# Reading a nanobody interface on NCS-1, change by change

The target is NCS-1, a calcium-binding protein of the EF-hand family. Its site is largely helical and rich in hydrophobic residues, including Trp30, Ile51, Phe55, Phe72, Phe85 and Leu89, with charged ones such as Lys32 and Asp37 alongside.

Target sequence: MGKSQSKLTTEELRELQECTKFDRKELQQWYKGFIKDCPSGELDKPEFQKIYKQFFPFGDPSTFADHVFKVFDANGNGKIEFKEFIVALSVTSRGELEDKLKWAFQLYDIDDNNSITFDEMLSIVDAIYKMVGTMVKLPPDEDTPEKRVTKIFSLMDKDKNGELTFEEFKEGSLKDPTIVQALSLYDGLV

The binder is a 123-residue nanobody, numbered sequentially along its chain.

Starting sequence: QVQLQESGGGLVQAGDSLRLSCAASGRTISSLFIGWFRQAPGKEREFVAASALGENYADSVKGRFTISRNNAKNTVYLQMNSLKPEDTAVYYCVAAGSLLEFSFLKRSDGGYWGQGTQVTVSS

Every structure and binding outcome here comes from computation, not measurement. At the start, the binder's CDR3 supplies most of the contacts, with help from CDR2 and the framework. Each trial alters the incumbent, meaning the best design so far, and is compared with it.

## Trial 1: S98G

The S98G variant is predicted to bind less avidly than the incumbent. In CDR3, Ser98 hydrogen-bonds to the backbone of target Val190. Glycine removes the hydroxyl and may loosen the loop, but the variant cannot be placed reliably, so the cause is uncertain.

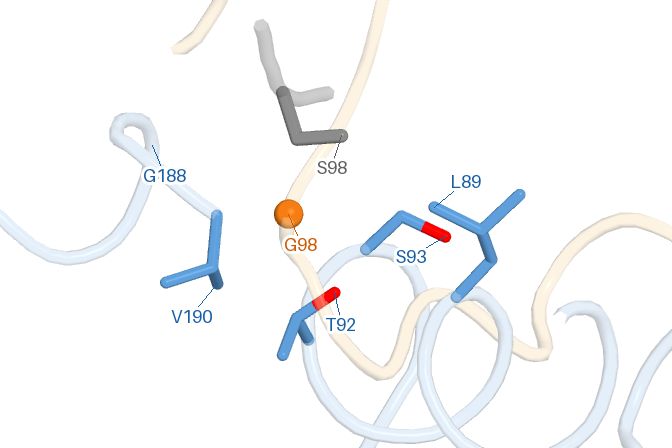
S98G laid onto the earlier design's pose near target Thr92, Ser93 and Val190, with the old side chain gray, the new one orange and target residues blue. Only one of the repeated predictions is pictured each time, with dashes for its possible hydrogen bonds; only those that persist from model to model count as bonds in the text.

## Trial 2: L99Y+L100E+G110D

For L99Y+L100E+G110D, all in CDR3, predicted binding deteriorates. Binder Leu99 lies against target Tyr52, Phe55 and Phe56, Leu100 nestles among target Phe48, Ile51, Tyr52 and Phe72, and Gly110 only grazes the site. No dependable pose emerges. A carboxylate in Leu100's greasy surroundings is a plausible culprit, though not an isolated one.

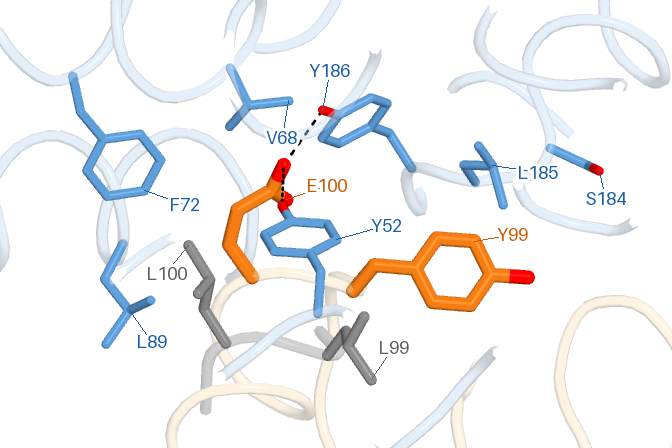
L100E and L99Y with target Tyr52, Val68, Phe72 and Leu89.

## Trial 3: S98T+L99V

S98T+L99V, compared with the incumbent, is predicted to reduce affinity. Both changes put a branched beta carbon into CDR3, where the original residues hydrogen-bond to the backbone of the target's tail. That could strain the loop, and valine has less reach toward target Phe55 and Phe56, but there is no trustworthy pose to check.

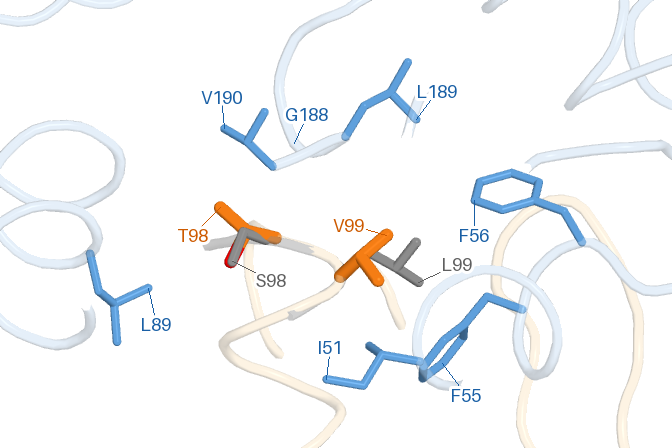
L99V and S98T with target Phe55, Phe56, Gly188 and Val190.

## Trial 4: S103L

S103L appears to improve modelled binding and joins the incumbent. In CDR3, Ser103 touches target Phe55, while leucine reaches target Tyr52 as well. A nonpolar side chain probably covers these rings better than a small hydroxyl. Binder Ser98 gives up its bond to target Val190 and settles against target Thr92 and Ser93, so that bond is evidently dispensable.

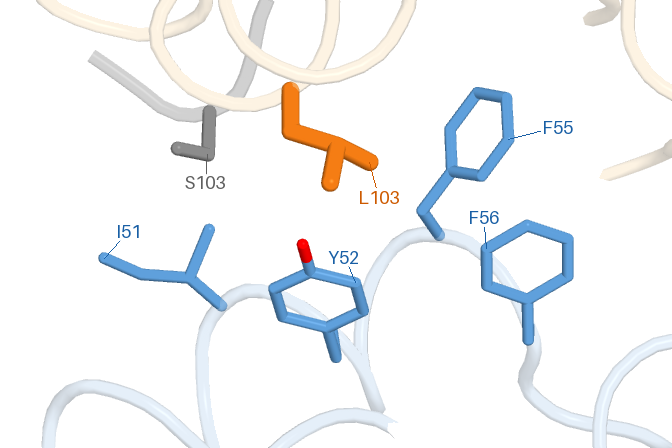
S103L with target Ile51, Tyr52, Phe55 and Phe56.

## Trial 5: L103G+F104R+S108R

With L103G+F104R+S108R, the design is predicted to rank far below the incumbent as a binder, and its placement is uncertain. Within CDR3, glycine strips away the new leucine contact, and arginine replaces Ser108, which bonds to the backbone of target Gln29. The other arginine replaces Phe104, whose pocket of target Trp30, Leu43, Phe48, Ile51 and Phe85 looks inhospitable to a charge. Any of these could contribute.

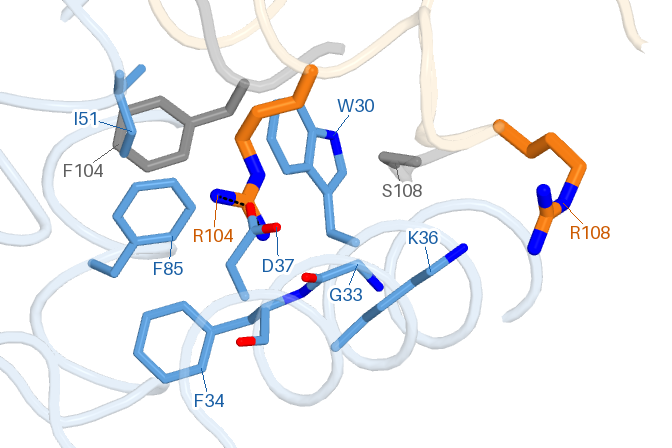
F104R and S108R with target Trp30, Asp37, Ile51 and Phe85.

## Trial 6: L99F+L100R+F104L

The L99F+L100R+F104L variant is expected to bind far less avidly than the incumbent. These CDR3 changes add bulk beside target Phe55 and Phe56, introduce a charge where Leu100 meets target Phe72 and Leu89, and take the ring out of Phe104's pocket. Buried charge may again be costly, but no credible pose results and the effects cannot be separated.

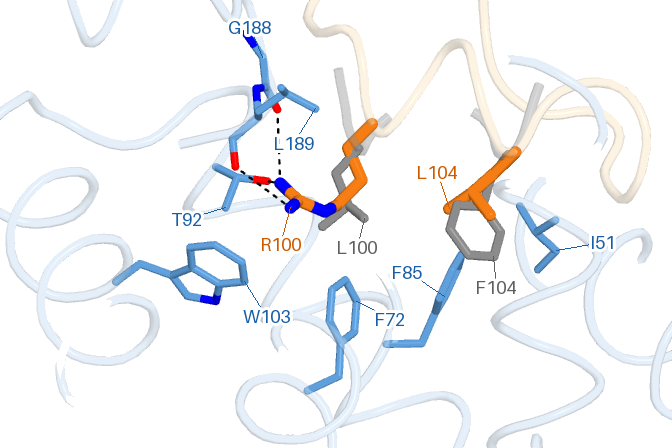
L100R and F104L with target Ile51, Phe72, Phe85 and Trp103.

## Trial 7: K106L

For K106L, predicted binding stays about the same, and the change is not kept. Lysine and leucine at this CDR3 position both merely brush target Gln54. Elsewhere, binder Glu44 gains a salt bridge with target Lys36, and binder Asn56 a hydrogen bond to the backbone of target Phe55, with no evident net benefit.

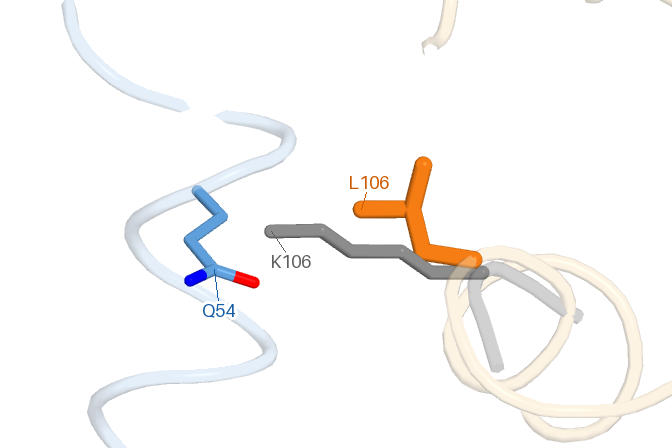
K106L beside target Gln54.

## Trial 8: A52L+L105M+S108G

A52L+L105M+S108G is predicted to enhance affinity, and all three changes are carried forward. In CDR2, Ala52 has no consistent contact, whereas leucine reaches target Phe55. In CDR3, Met105 only skims target Trp30, which Leu105 lay against, and Gly108 loses serine's contacts with target Gln29 and Trp30. Binder Leu100 also shifts from target Leu89 toward Val68 and Thr92. Extra cover on Phe55 is an appealing explanation, but the changes share the credit.

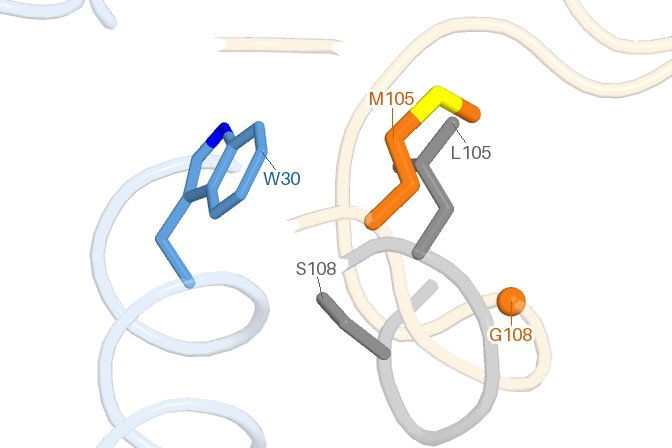
S108G and L105M near target Trp30, with the old binder laid onto the new pose.

## Trial 9: F104Y

F104Y appears to impair modelled binding. The CDR3 tyrosine keeps target Ile51 and Phe85 but trades target Leu43 and Phe48 for Trp30, Gly33 and Asp37, hydrogen-bonding to the aspartate. The hydroxyl seems to draw the ring away from part of its hydrophobic pocket, and the new bond apparently does not repay that.

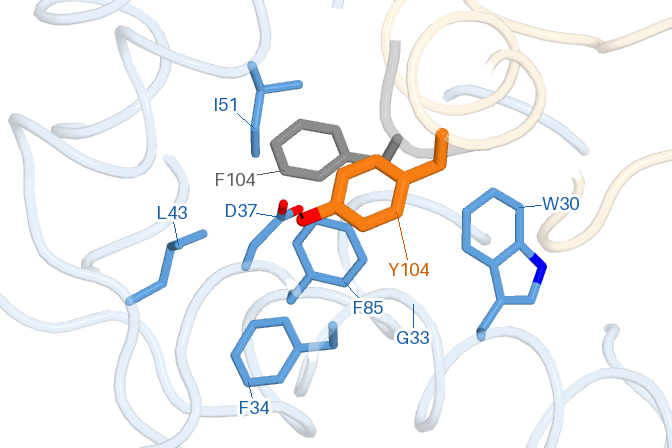
F104Y with target Trp30, Asp37, Leu43, Ile51 and Phe85.

## Trial 10: G54V+S98Y

With G54V+S98Y, predicted binding falls far below the incumbent's. In CDR2, Gly54 scarcely meets the target, while valine rests against target Val132 and Val136. In CDR3, Tyr98 bonds to the backbone of target Thr92, serine's partner too, and adds target Gly188. Neighbouring binder Leu100 and Glu101 lose contact with target Thr92 and Ser93, respectively. Crowding is possible, but the contacts do not explain so large a drop.

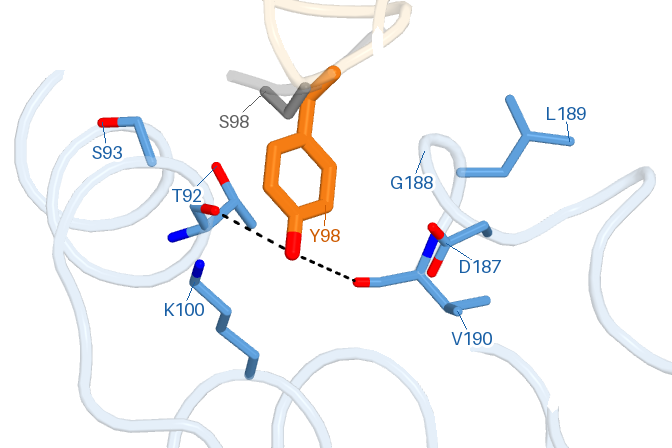
S98Y with target Thr92, Ser93 and Gly188.

## Trial 11: F33Y+L100V+G111A

The F33Y+L100V+G111A variant is expected to bind about as well as the incumbent, which stays in place. In CDR1, Tyr33 hydrogen-bonds to the backbone of target Asp187, a residue Phe33 simply touches. In CDR3, Val100 keeps target Phe72 and exchanges target Val68, Thr92 and Trp103 for Leu89 and Val190, while position 111 remains peripheral. In this combination, position 100 seems to tolerate a smaller side chain that is still hydrophobic.

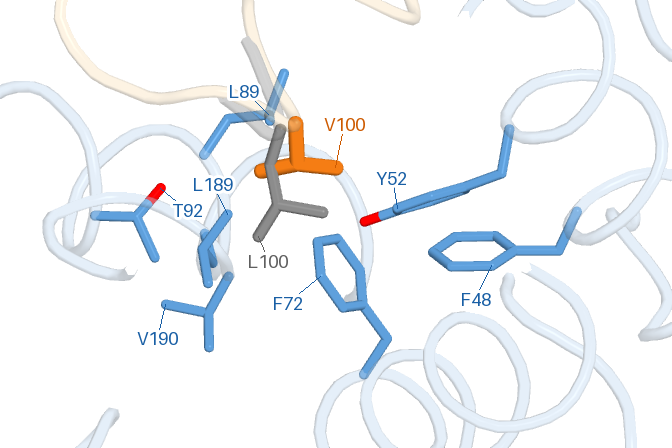
L100V with target Phe72, Leu89, Thr92 and Val190.

## Trial 12: L52V

For L52V, computed binding deteriorates. The shorter CDR2 side chain still meets target Phe55, perhaps less snugly. Binder Leu100 loses target Thr92 and Trp103, although binder Leu99 regains a backbone hydrogen bond to target Gly188. This isolated change supports leucine at position 52, possibly because it helps seat CDR3 as well.

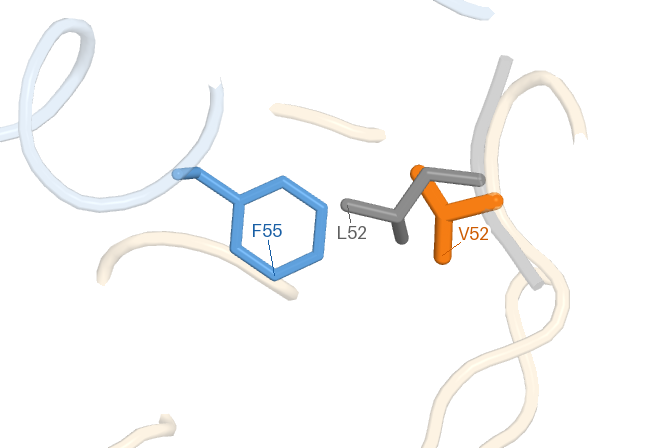
L52V beside target Phe55.

## Trial 13: L52W+F104W

L52W+F104W, compared with the incumbent, is predicted to reduce affinity sharply. In CDR2, Trp52 leaves target Phe55 for Phe56 and Leu189, and neighbouring binder Leu53 loses target Phe56 and Val132. In CDR3, Trp104 gains target Trp30 and Phe34 but loses Phe48. Either indole may be too large to sit where its predecessor does.

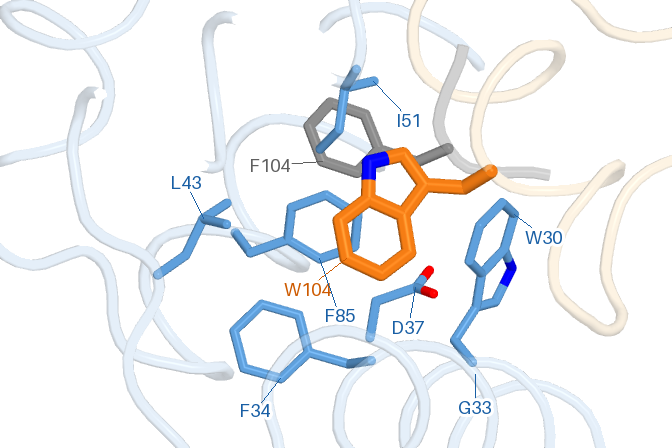
F104W with target Trp30, Phe34, Leu43, Ile51 and Phe85.

## Trial 14: N56Q+K106L

N56Q+K106L appears to improve modelled binding greatly, and both changes enter the incumbent. In CDR2, Asn56 bonds to the backbone of target Phe55 and touches target Met135, whereas Gln56 lies against target Phe56. In CDR3, Lys106 by now forms a salt bridge with target Asp37, which leucine exchanges for contact with target Gln54 and Phe55. Binder Phe37, Leu52 and Asp59 also gain target Phe55, Phe56 and Phe58, respectively.

Fuller burial of this aromatic patch plausibly outweighs the lost polar bonds. K106L alone was neutral on an earlier background, so the gain could reflect N56Q, the pairing or the intervening changes.

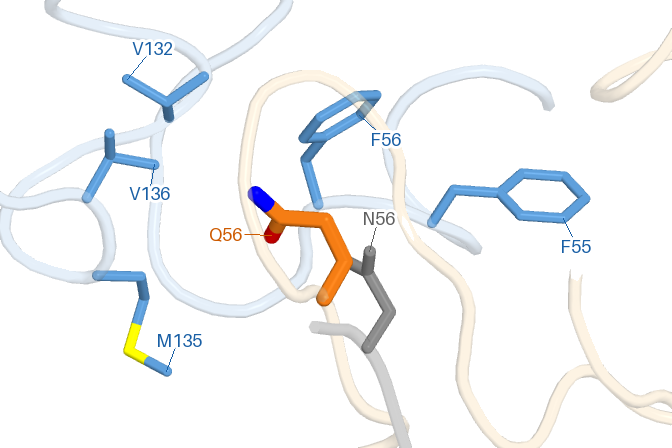
N56Q with target Phe55, Phe56 and Met135.

## Trial 15: L53G+E101D

With L53G+E101D, the design ranks far below the incumbent in predicted binding, and no reliable pose is found. Glycine removes the CDR2 side chain that meets target Val132 and Leu185. In CDR3, Glu101 lies along target Trp30 and hydrogen-bonds to target Ser93, and aspartate may be too short to do both. Either loss could matter.

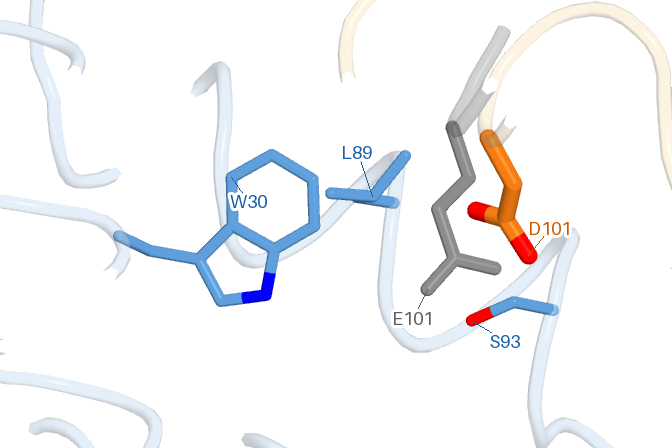
E101D with target Trp30, Leu89 and Ser93.

## Trial 16: F104Y

The F104Y variant, on this newer background, is expected to bind far less avidly than the incumbent. The CDR3 tyrosine again bonds to target Asp37 and gives up target Leu43 and Phe48. This time the whole pose shifts: framework Phe37 and Phe47 of the binder leave target Phe55, and binder Arg27 approaches the like-charged target Lys100. The added hydroxyl seems able to unsettle distant contacts.

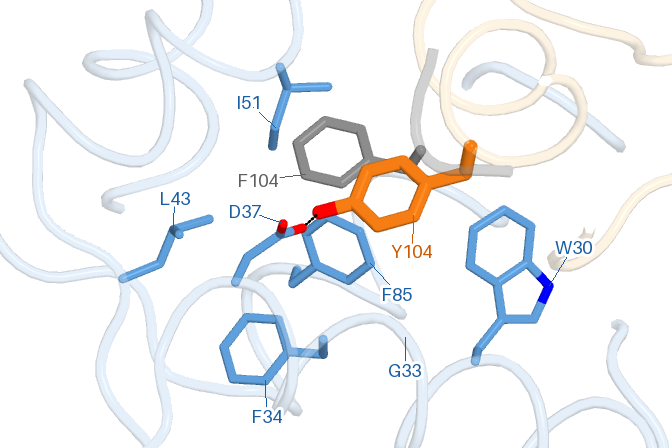
F104Y with target Trp30, Asp37, Leu43, Ile51 and Phe85.

## Trial 17: Y57R+D59N+F102I

For Y57R+D59N+F102I, predicted binding deteriorates badly. In CDR2, Tyr57 lightly touches target Pro57 and Phe58, and Asp59 rests against that phenylalanine. In CDR3, Phe102 meets target Phe55. The changes make CDR2 more positive and remove a ring from the aromatic cluster, but without a dependable pose the cause stays open.

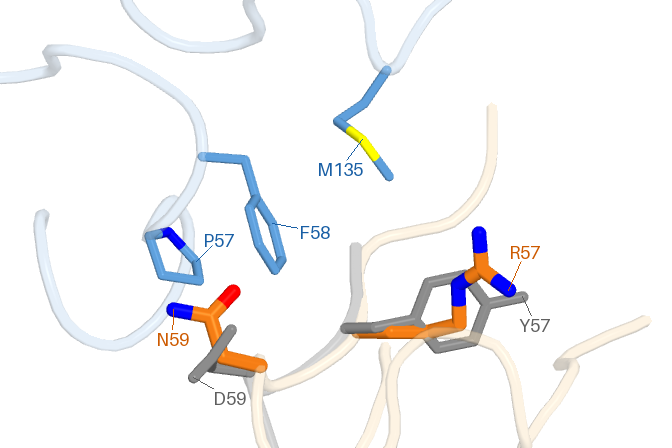
D59N and Y57R laid onto the earlier design's pose, with target Pro57, Phe58 and Met135.

## The resulting design

The best design overall comes from trial 14 and carries A52L+N56Q+S103L+L105M+K106L+S108G. It is predicted to bind far better than the start, with a confidently modelled interface.

Final sequence: QVQLQESGGGLVQAGDSLRLSCAASGRTISSLFIGWFRQAPGKEREFVAASLLGEQYADSVKGRFTISRNNAKNTVYLQMNSLKPEDTAVYYCVAAGSLLEFLFMLRGDGGYWGQGTQVTVSS

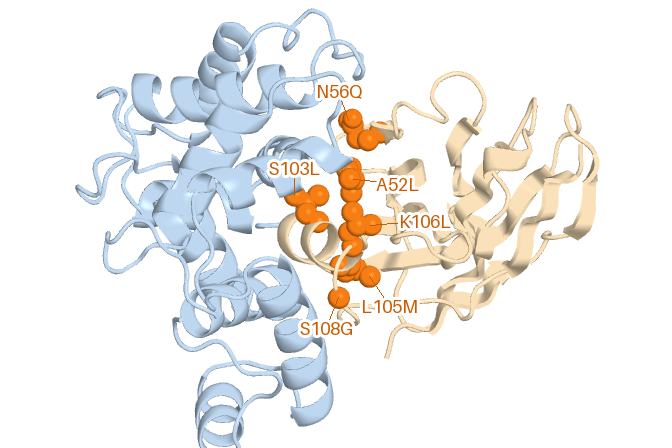
The whole final complex, with the target pale blue, the binder pale orange and side chains that differ from the start as orange spheres.

## What this target wants from a binder

Above all, the predictions favor nonpolar cover around target Phe55, supplied by binder Phe37, Phe47, Leu52, Phe102, Leu103 and Leu106, with Leu52 and Gln56 meeting target Phe56. Single changes support leucine over serine at binder position 103 and over valine at 52.

They also favor phenylalanine at binder position 104, among target Leu43, Phe48, Ile51 and Phe85. Tyrosine fares worse on both backgrounds, and arginine, leucine and tryptophan appear only in losing combinations. Binder position 100 suits an aliphatic residue facing target Phe72, with leucine retained and valine apparently tolerated.

Binder Ser98 is best left small and polar, since every variant replacing it fares worse. The model also retains binder Leu53 against target Val132 and Leu185, Glu101 bonded to target Ser93, and salt bridges from binder Arg107 and Asp109 to target Asp37 and Lys32, though none of these is tested alone.

The predictions argue against charges in the hydrophobic pockets, oversized rings at binder positions 52, 98 and 104, and giving up nonpolar fit to gain a hydrogen bond.